# Side-chain replacements in a minibinder against Vps25

The target is vacuolar protein-sorting-associated protein 25 (Vps25) from Saccharomyces cerevisiae.

Target sequence: MSALPPVYSFPPLYTRQPNSLTRRQQISTWIDIISQYCKTKKIWYMSVDGTVINDNELDSGSTDNDDSKKISKNLFNNEDIQRSVSQVFIDEIWSQMTKEGKCLPIDQSGRRSSNTTTTRYFILWKSLDSWASLILQWFEDSGKLNQVITLYELSEGDETVNWEFHRMPESLLYYCLKPLCDRNRATMLKDENDKVIAIKVV

Starting binder sequence: SEAEKLVAELKKVLEELAEAEAKSEENIETIKEAVAFFLKYIDENDDAEEILSVIAFFFEMLYFQLVVETKNPEIKEYLEQIREIIEKFKNR

A model of the two together, with the target as the first chain:
């Protein structure tokens, strides 16, 4: 299936419509486009202007300018129909998407941010609680309860390759694991610089 | 099939709406863009069920905007005809 639905080519989607009922449906449609595109491509974050960079592609072999366009795409700029969404409308889409818990505003360092420091958004095609439940299921199914597992092992380890959270950025993984800690099902472990590097799930 | 008959009916209404909009002095860009897209989508696709499902979703998204924008009773009538075709599809 294509990562982009037929509505992505529908020009009126790109123009902020004055009617509020129509505009709510436009925003809902854009949220679904963002979520499904990022889920299908395993893209964990987007810039505030809608630029995506796919780190999972073979960047080391890409020296062609056409290949760099394939690596970097602005989802709100559809060159095939020559339409772009204004930044004002993009900001409205992000605002609603954040209110729905479907993205997480972050700063350059990957930490949760306010509007004034937001440079990117983590895309949550599963809620933080749903991710927490999935990761807990991995600990149970893999016999890893009561063991210290690094965030690196959860993200990049061989034992998680077939799980949807595989290659999740560690900064996002931190937020996905917090619900387990809040429920007293897990303890985060820090290195000497106070950085969370591992978790023990019980 | 019933879906193929509805697509043919939809295409006819869309063509009449395009002509009515072209004669109108309103110059409503949203109607122009939607109609052009729907006619192109019908021409480029063979699956009547998919055509109706896609156009129903897009038309229903814009319906309130389209109806409020036009003061032309002929255009309003064509918009209602499109809505009726979509309702027939959804109620089968």

All structures and outcomes here come from computational prediction rather than measurement.

## Variant 1: F37Y and L62Q

Q: The baseline, meaning the best design so far, is initially the starting binder. Its F37, on helix 2, touches target S9, F10 and P11, and its L62, on helix 3, touches target F10 and P12. Would the F37Y/L62Q variant outcompete it?

A: No, it is predicted to lose badly, with no reliable bound arrangement. Both replacements bring polar groups to a largely nonpolar patch, so either could be responsible.

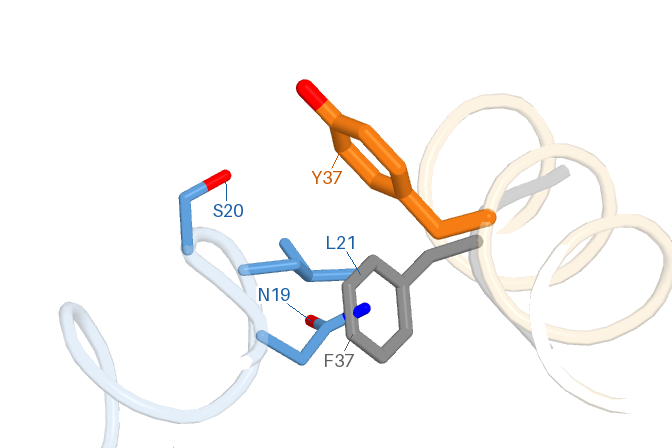
F37Y, with the old binder overlaid on the new pose, shows the old side chain in gray, the new in orange and target N19, S20 and L21 in blue. These views use one predicted model apiece and draw its polar contacts as dashes; a bond that most other predictions lack is treated as absent in the text.

## Variant 2: F58H and Q65P

Q: On helix 3, binder F58 covers target P6, V7 and F10, while binder Q65 lies along target Q17, P18, N19 and T22, hydrogen bonding to the last two. Will the target be bound less tightly after F58H and Q65P?

A: Yes, far less tightly in the prediction, and the binder's placement becomes uncertain. Histidine may weaken the nonpolar packing, and proline may distort the helix while removing a hydrogen-bonding side chain.

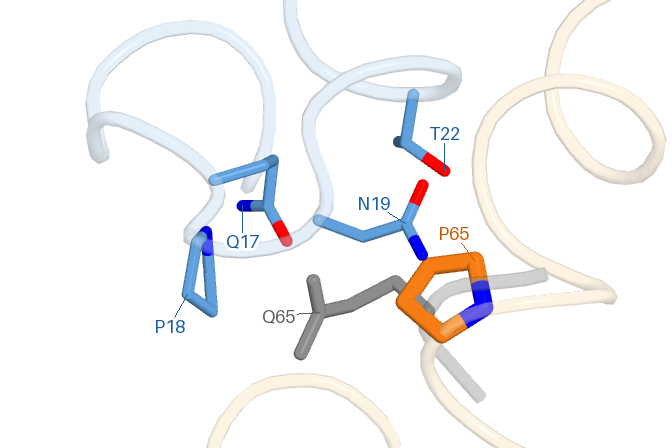
Q65P is shown with target Q17, P18, N19 and T22.

## Variant 3: Q65E

Q: The side chain of binder Q65 hydrogen bonds to the backbone of target N19. Is binding up, down or flat after Q65E?

A: Sharply down, as computed. Glutamate keeps the packing and a bond to target N19, and binder T30 gains one to target Q17, but binder positions 61 and 65 lose their backbone bonds to target T22. A negative charge probably suits this loop less well than a neutral amide.

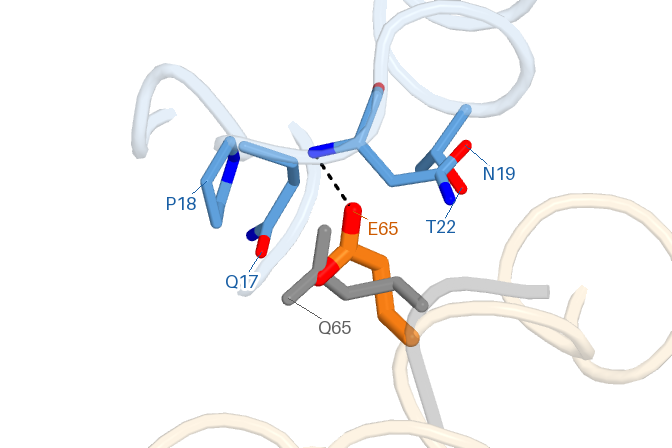
Q65E appears beside target Q17, P18, N19 and T22.

## Variant 4: L62H

Q: Binder L62 rests against target F10 and P12. How does L62H change affinity?

A: It is expected to lower it greatly, and no dependable pose emerges. Histidine's polar nitrogens are probably a poor match for these two nonpolar rings.

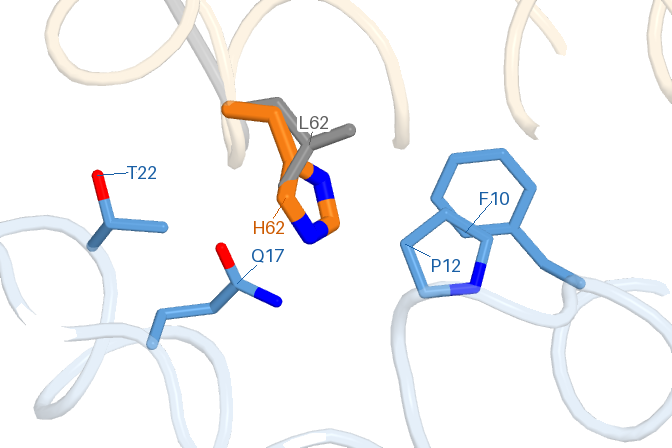
L62H is shown with target F10, P12, Q17 and T22.

## Variant 5: L62N

Q: Asparagine is close in size to binder L62, which meets target F10 and P12. Would the L62N variant outcompete the baseline?

A: No, it is predicted to lose heavily, and the binder cannot be placed with confidence. Burying an amide costs hydrogen bonds to water, which this patch probably cannot repay.

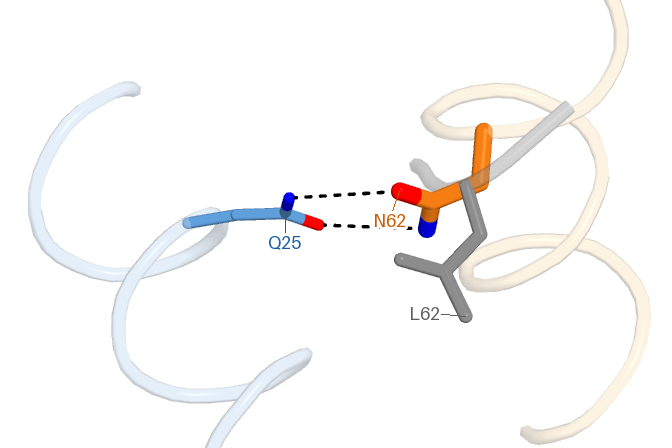
L62N appears with target Q25, with the old binder overlaid on the new pose.

## Variant 6: F37T

Q: The ring of binder F37 spans target S9, F10 and P11. Will the target be bound less tightly after F37T?

A: Yes, modelled binding is much weaker, with no trustworthy pose. Short, polar threonine likely leaves much of that surface uncovered.

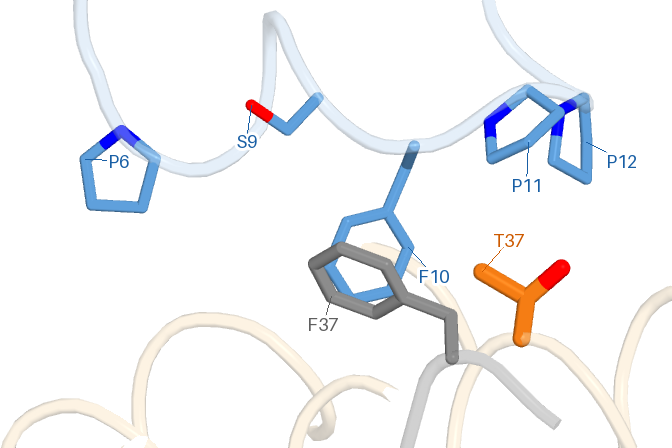
F37T is shown with target P6 and S9 through P12.

## Variant 7: F37V

Q: Valine is nonpolar, like the binder's F37 on target S9, F10 and P11. Up, down or flat: binding after F37V?

A: Far down in the prediction, again without a settled pose. Nonpolar character alone seems insufficient. The ring's reach may matter, and both valine and threonine branch near the backbone, which helices tend to disfavor.

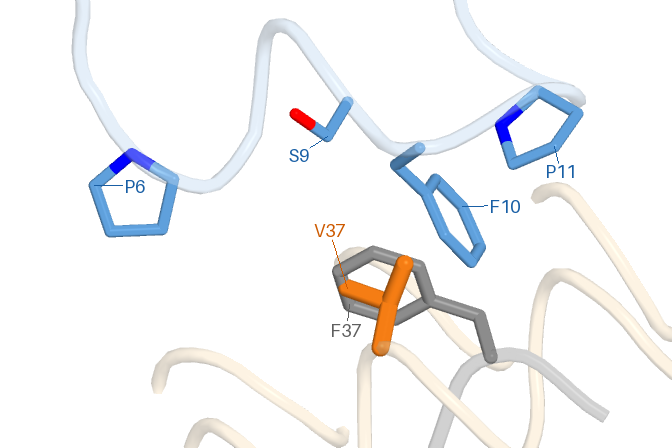
F37V appears beside target P6, S9, F10 and P11.

## Variant 8: F64S and Q65K

Q: On helix 3, binder F64 touches target L21, and binder Q65 bonds to target N19 and T22. How do F64S and Q65K change affinity?

A: Predicted affinity falls steeply, and the docking is unreliable. Serine offers little nonpolar surface and lysine introduces a charge, but their effects cannot be separated.

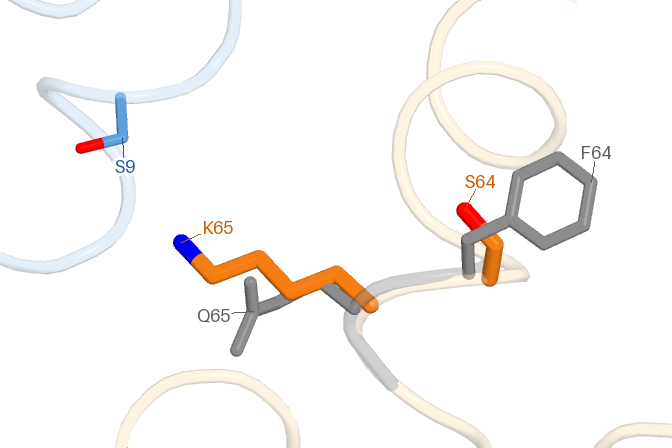
Q65K and F64S appear with target S9, with the old binder overlaid on the new pose.

## Variant 9: L62F

Q: Binder L62 contacts target F10 and P12. Would the L62F variant outcompete the baseline?

A: Yes, it is predicted to, and it becomes the baseline. Phenylalanine keeps both contacts and also reaches target Q17, T22 and Q26. Binder T30 now touches target P12 and bonds to target Q17, although binder M61 loses its backbone bond to target T22. The larger ring probably fills spare room without burying a polar group.

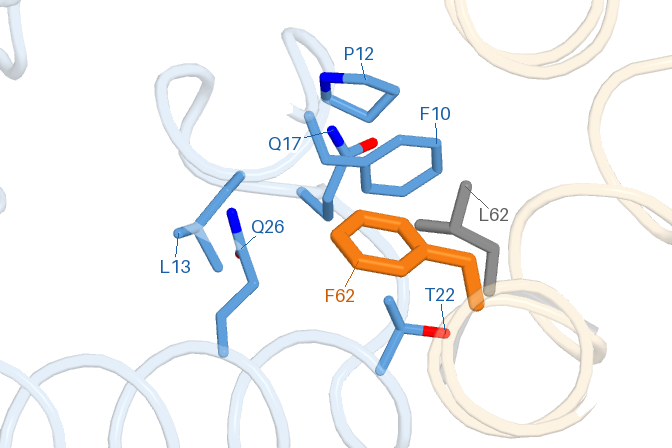
L62F is shown among target F10, P12, L13, Q17, T22 and Q26.

## Variant 10: M61Y and Q65Y

Q: Binder M61, on helix 3, now lies against target Q25 and T29, while binder Q65 still bonds to target N19 and T22. Will the target be bound less tightly after M61Y and Q65Y?

A: Yes, far less tightly by prediction, with no convincing pose. Rigid rings may not fit where the flexible side chains do, though either replacement could account for the loss.

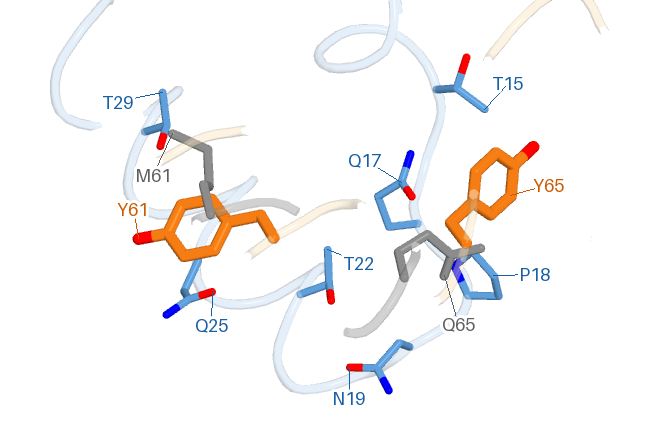
Q65Y and M61Y appear with target residues including Q17, N19, T22, Q25 and T29.

## Variant 11: A34S and F64P

Q: Binder A34, on helix 2, touches target F10, and binder F64 touches target L21. Is binding up, down or flat after A34S and F64P?

A: Slightly up, as modelled, and both are carried forward. Each new residue keeps its predecessor's contact. Binder M61 regains its backbone bond to target T22 and its contact with target Q26, while binder T30 loses its bond to target Q17. Proline may subtly reposition helix 3, but neither replacement can be credited alone.

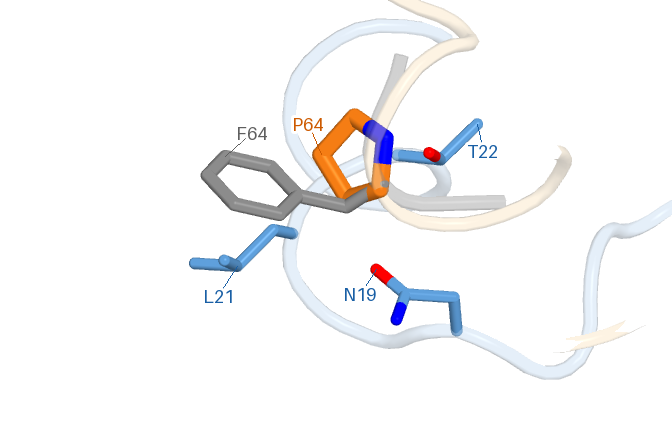
F64P is shown with target N19, L21 and T22.

## Variant 12: P64G and Q65E

Q: Binder P64 meets target L21, and binder Q65 engages target Q17, P18, N19 and T22. How do P64G and Q65E change affinity?

A: They lower computed affinity greatly. Glycine makes no lasting contact, and glutamate retains only target Q17 and P18, without either hydrogen bond. Binder F62 also slips off target T22. The charge is a likely cause, as in variant 3, and glycine's flexibility may add to it.

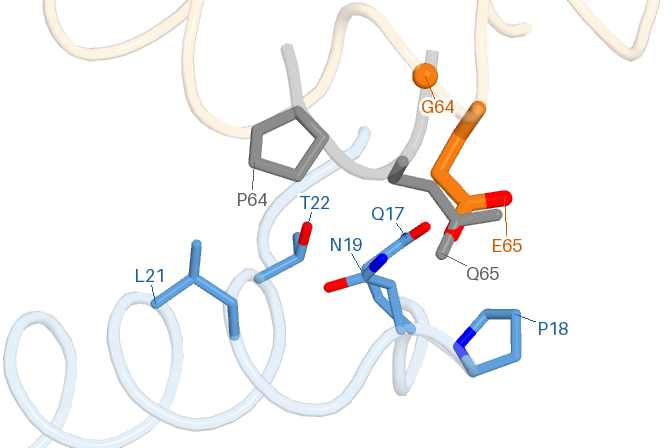
Q65E and P64G appear beside target Q17, P18, N19, L21 and T22.

## Variant 13: M61K and F62L

Q: Binder M61 touches target Q25 and Q26 and bonds through its backbone to T22. Binder F62 sits among target F10, P12, Q17, T22 and Q26. Would the M61K/F62L variant outcompete the baseline?

A: No, it is expected to lose by a wide margin, and its pose is uncertain. Leucine presumably gives up the gain of variant 9, while lysine may bring a charge into a partly buried spot.

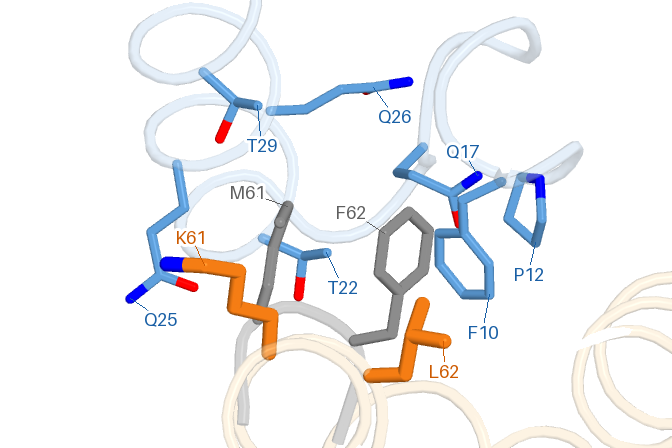
M61K and F62L are shown with target residues including F10, P12, T22, Q25 and Q26.

## Variant 14: F62Y and P64G

Q: Binder F62 occupies the hollow between target F10, P12, Q17, T22 and Q26, and binder P64 touches target L21. Will the target be bound less tightly after F62Y and P64G?

A: Yes, predicted binding is much weaker. Tyrosine hydrogen bonds to the backbone of target P12 and L13 but loses Q26, and glycine only grazes target N19. Binder Q65 loses its backbone bond to target T22. The hydroxyl may disturb the packing, or glycine may loosen the helix.

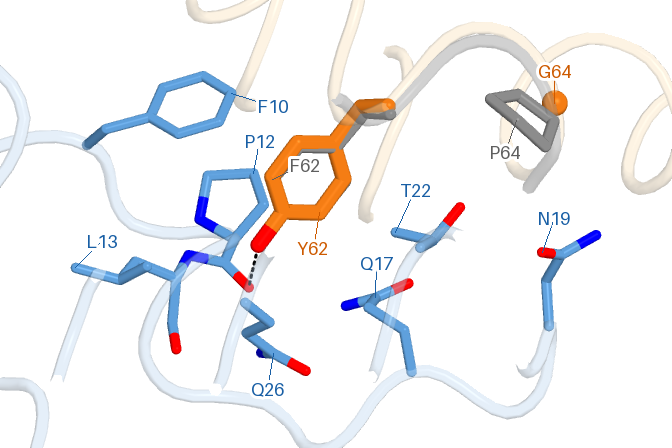
F62Y and P64G appear with target residues including P12, L13, N19 and Q26.

## Variant 15: V54F

Q: Binder V54, on helix 3, rests on target P6. Up, down or flat: binding after V54F?

A: Steeply down, as computed. Phenylalanine still touches target P6, but binder F58 no longer does, and binder M61 and F62 both lose target Q26. Extra bulk here probably nudges the helix out of its seat.

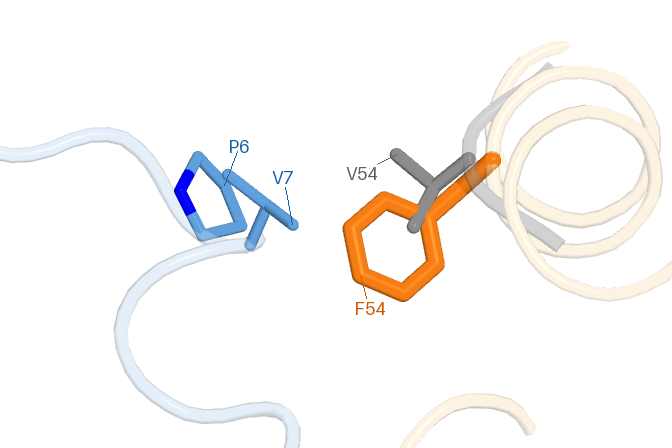
V54F is shown with target P6 and V7.

## Variant 16: I51V and F62Y

Q: Binder I51, on helix 3, has no consistent target contact, while binder F62 fills the hollow beside target F10 and P12. How do I51V and F62Y change affinity?

A: Expected affinity drops greatly. Valine stays out of contact, and tyrosine again bonds to the backbone of target P12 and L13. As in variant 14, binder positions 61 and 62 both lose target Q26. Tyrosine is not tested alone, but the repetition suggests that accommodating its hydroxyl costs more than the bonds return.

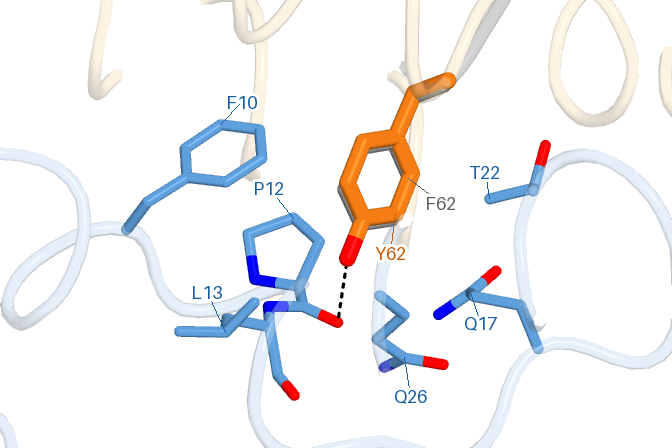
F62Y appears among target F10, P12, L13, Q17, T22 and Q26.

## Variant 17: F58I and V68D

Q: Binder F58 covers target P6, V7 and F10, and binder V68, farther along helix 3, just brushes target N19. Would the F58I/V68D variant outcompete the baseline?

A: Yes, the prediction favors it, and it becomes the baseline. Isoleucine keeps target V7 and F10, and aspartate hydrogen bonds to target N19. Binder Y41 picks up target P6, and binder F57 reaches target T29. The gain may come from the new bond, the repacking or both.

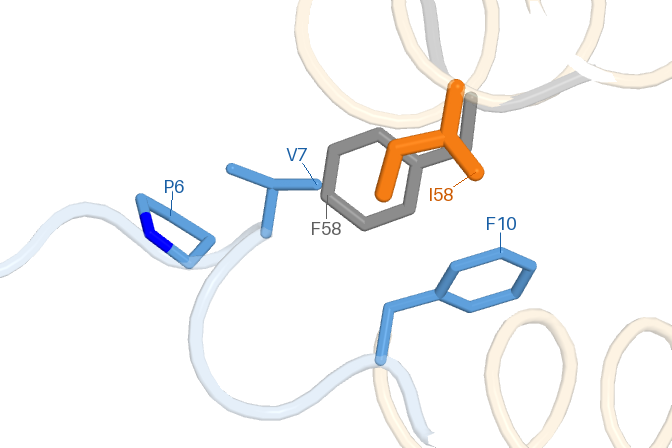
F58I is shown with target P6, V7 and F10.

## Variant 18: F62I and Q65H

Q: Binder F62 contacts target F10, P12, Q17, T22 and Q26, and binder Q65 bonds to target N19 and T22. Will the target be bound less tightly after F62I and Q65H?

A: No, about equally tightly as modelled, so the baseline stays. Isoleucine touches only target F10 and Q17, while binder M61 gains target F10. Histidine bonds to target Q17 instead of N19 and keeps the backbone bond to T22. These adjustments may offset the smaller side chain at binder position 62.

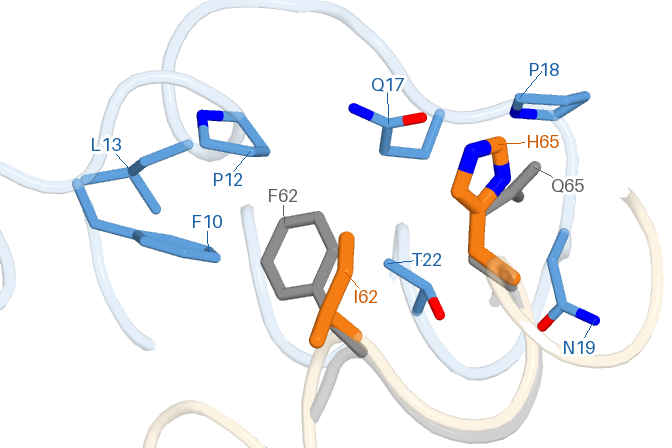
Q65H and F62I appear with target residues including F10, Q17, P18 and T22.

## Variant 19: F57E and K76L

Q: Binder F57, on helix 3, touches target V7 and T29, while binder K76, on helix 4, has no regular target partner. Is binding up, down or flat after F57E and K76L?

A: Roughly flat in the prediction, and neither replacement is kept. Neither new residue stays in contact with the target. Binder M61 shifts from target Q26 to T29, perhaps covering for the missing ring, but the contacts do not fully explain the tolerance.

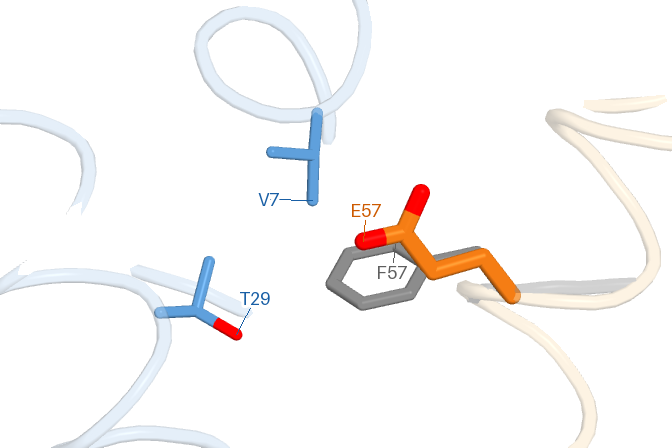
F57E is shown with target V7 and T29.

## What this target wants from a binder

The best design overall is variant 17, which carries A34S, F58I, L62F, F64P and V68D and is predicted to bind far better than the start.

Final binder sequence: SEAEKLVAELKKVLEELAEAEAKSEENIETIKESVAFFLKYIDENDDAEEILSVIAFIFEMFYPQLVDETKNPEIKEYLEQIREIIEKFKNR

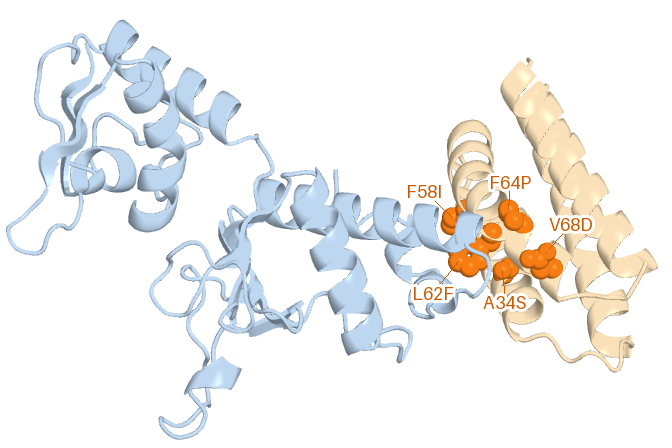
The final complex shows the target in pale blue and the binder in pale orange, with side chains that differ from the start as orange spheres.

The predictions favor nonpolar cover from binder helices 2 and 3 around target F10 and P12. That means phenylalanine at binder positions 37 and 62, a nonpolar residue at 58 and a compact one at 54. Isoleucine at 62 is tolerated alongside Q65H.

At the target's Q17 to N19 loop, they favor glutamine, or possibly histidine, at binder position 65, with its backbone bond to target T22 intact. Aspartate at binder position 68 may help by bonding to target N19. Methionine remains the supported choice at binder position 61, while the rings at 57 and 64 appear dispensable.

They disfavor short branched residues at binder position 37, bulk at 54, polar side chains at 62 and glutamate at 65. Tyrosine at 62 and glycine at 64 also look best avoided, although that evidence comes only from paired replacements.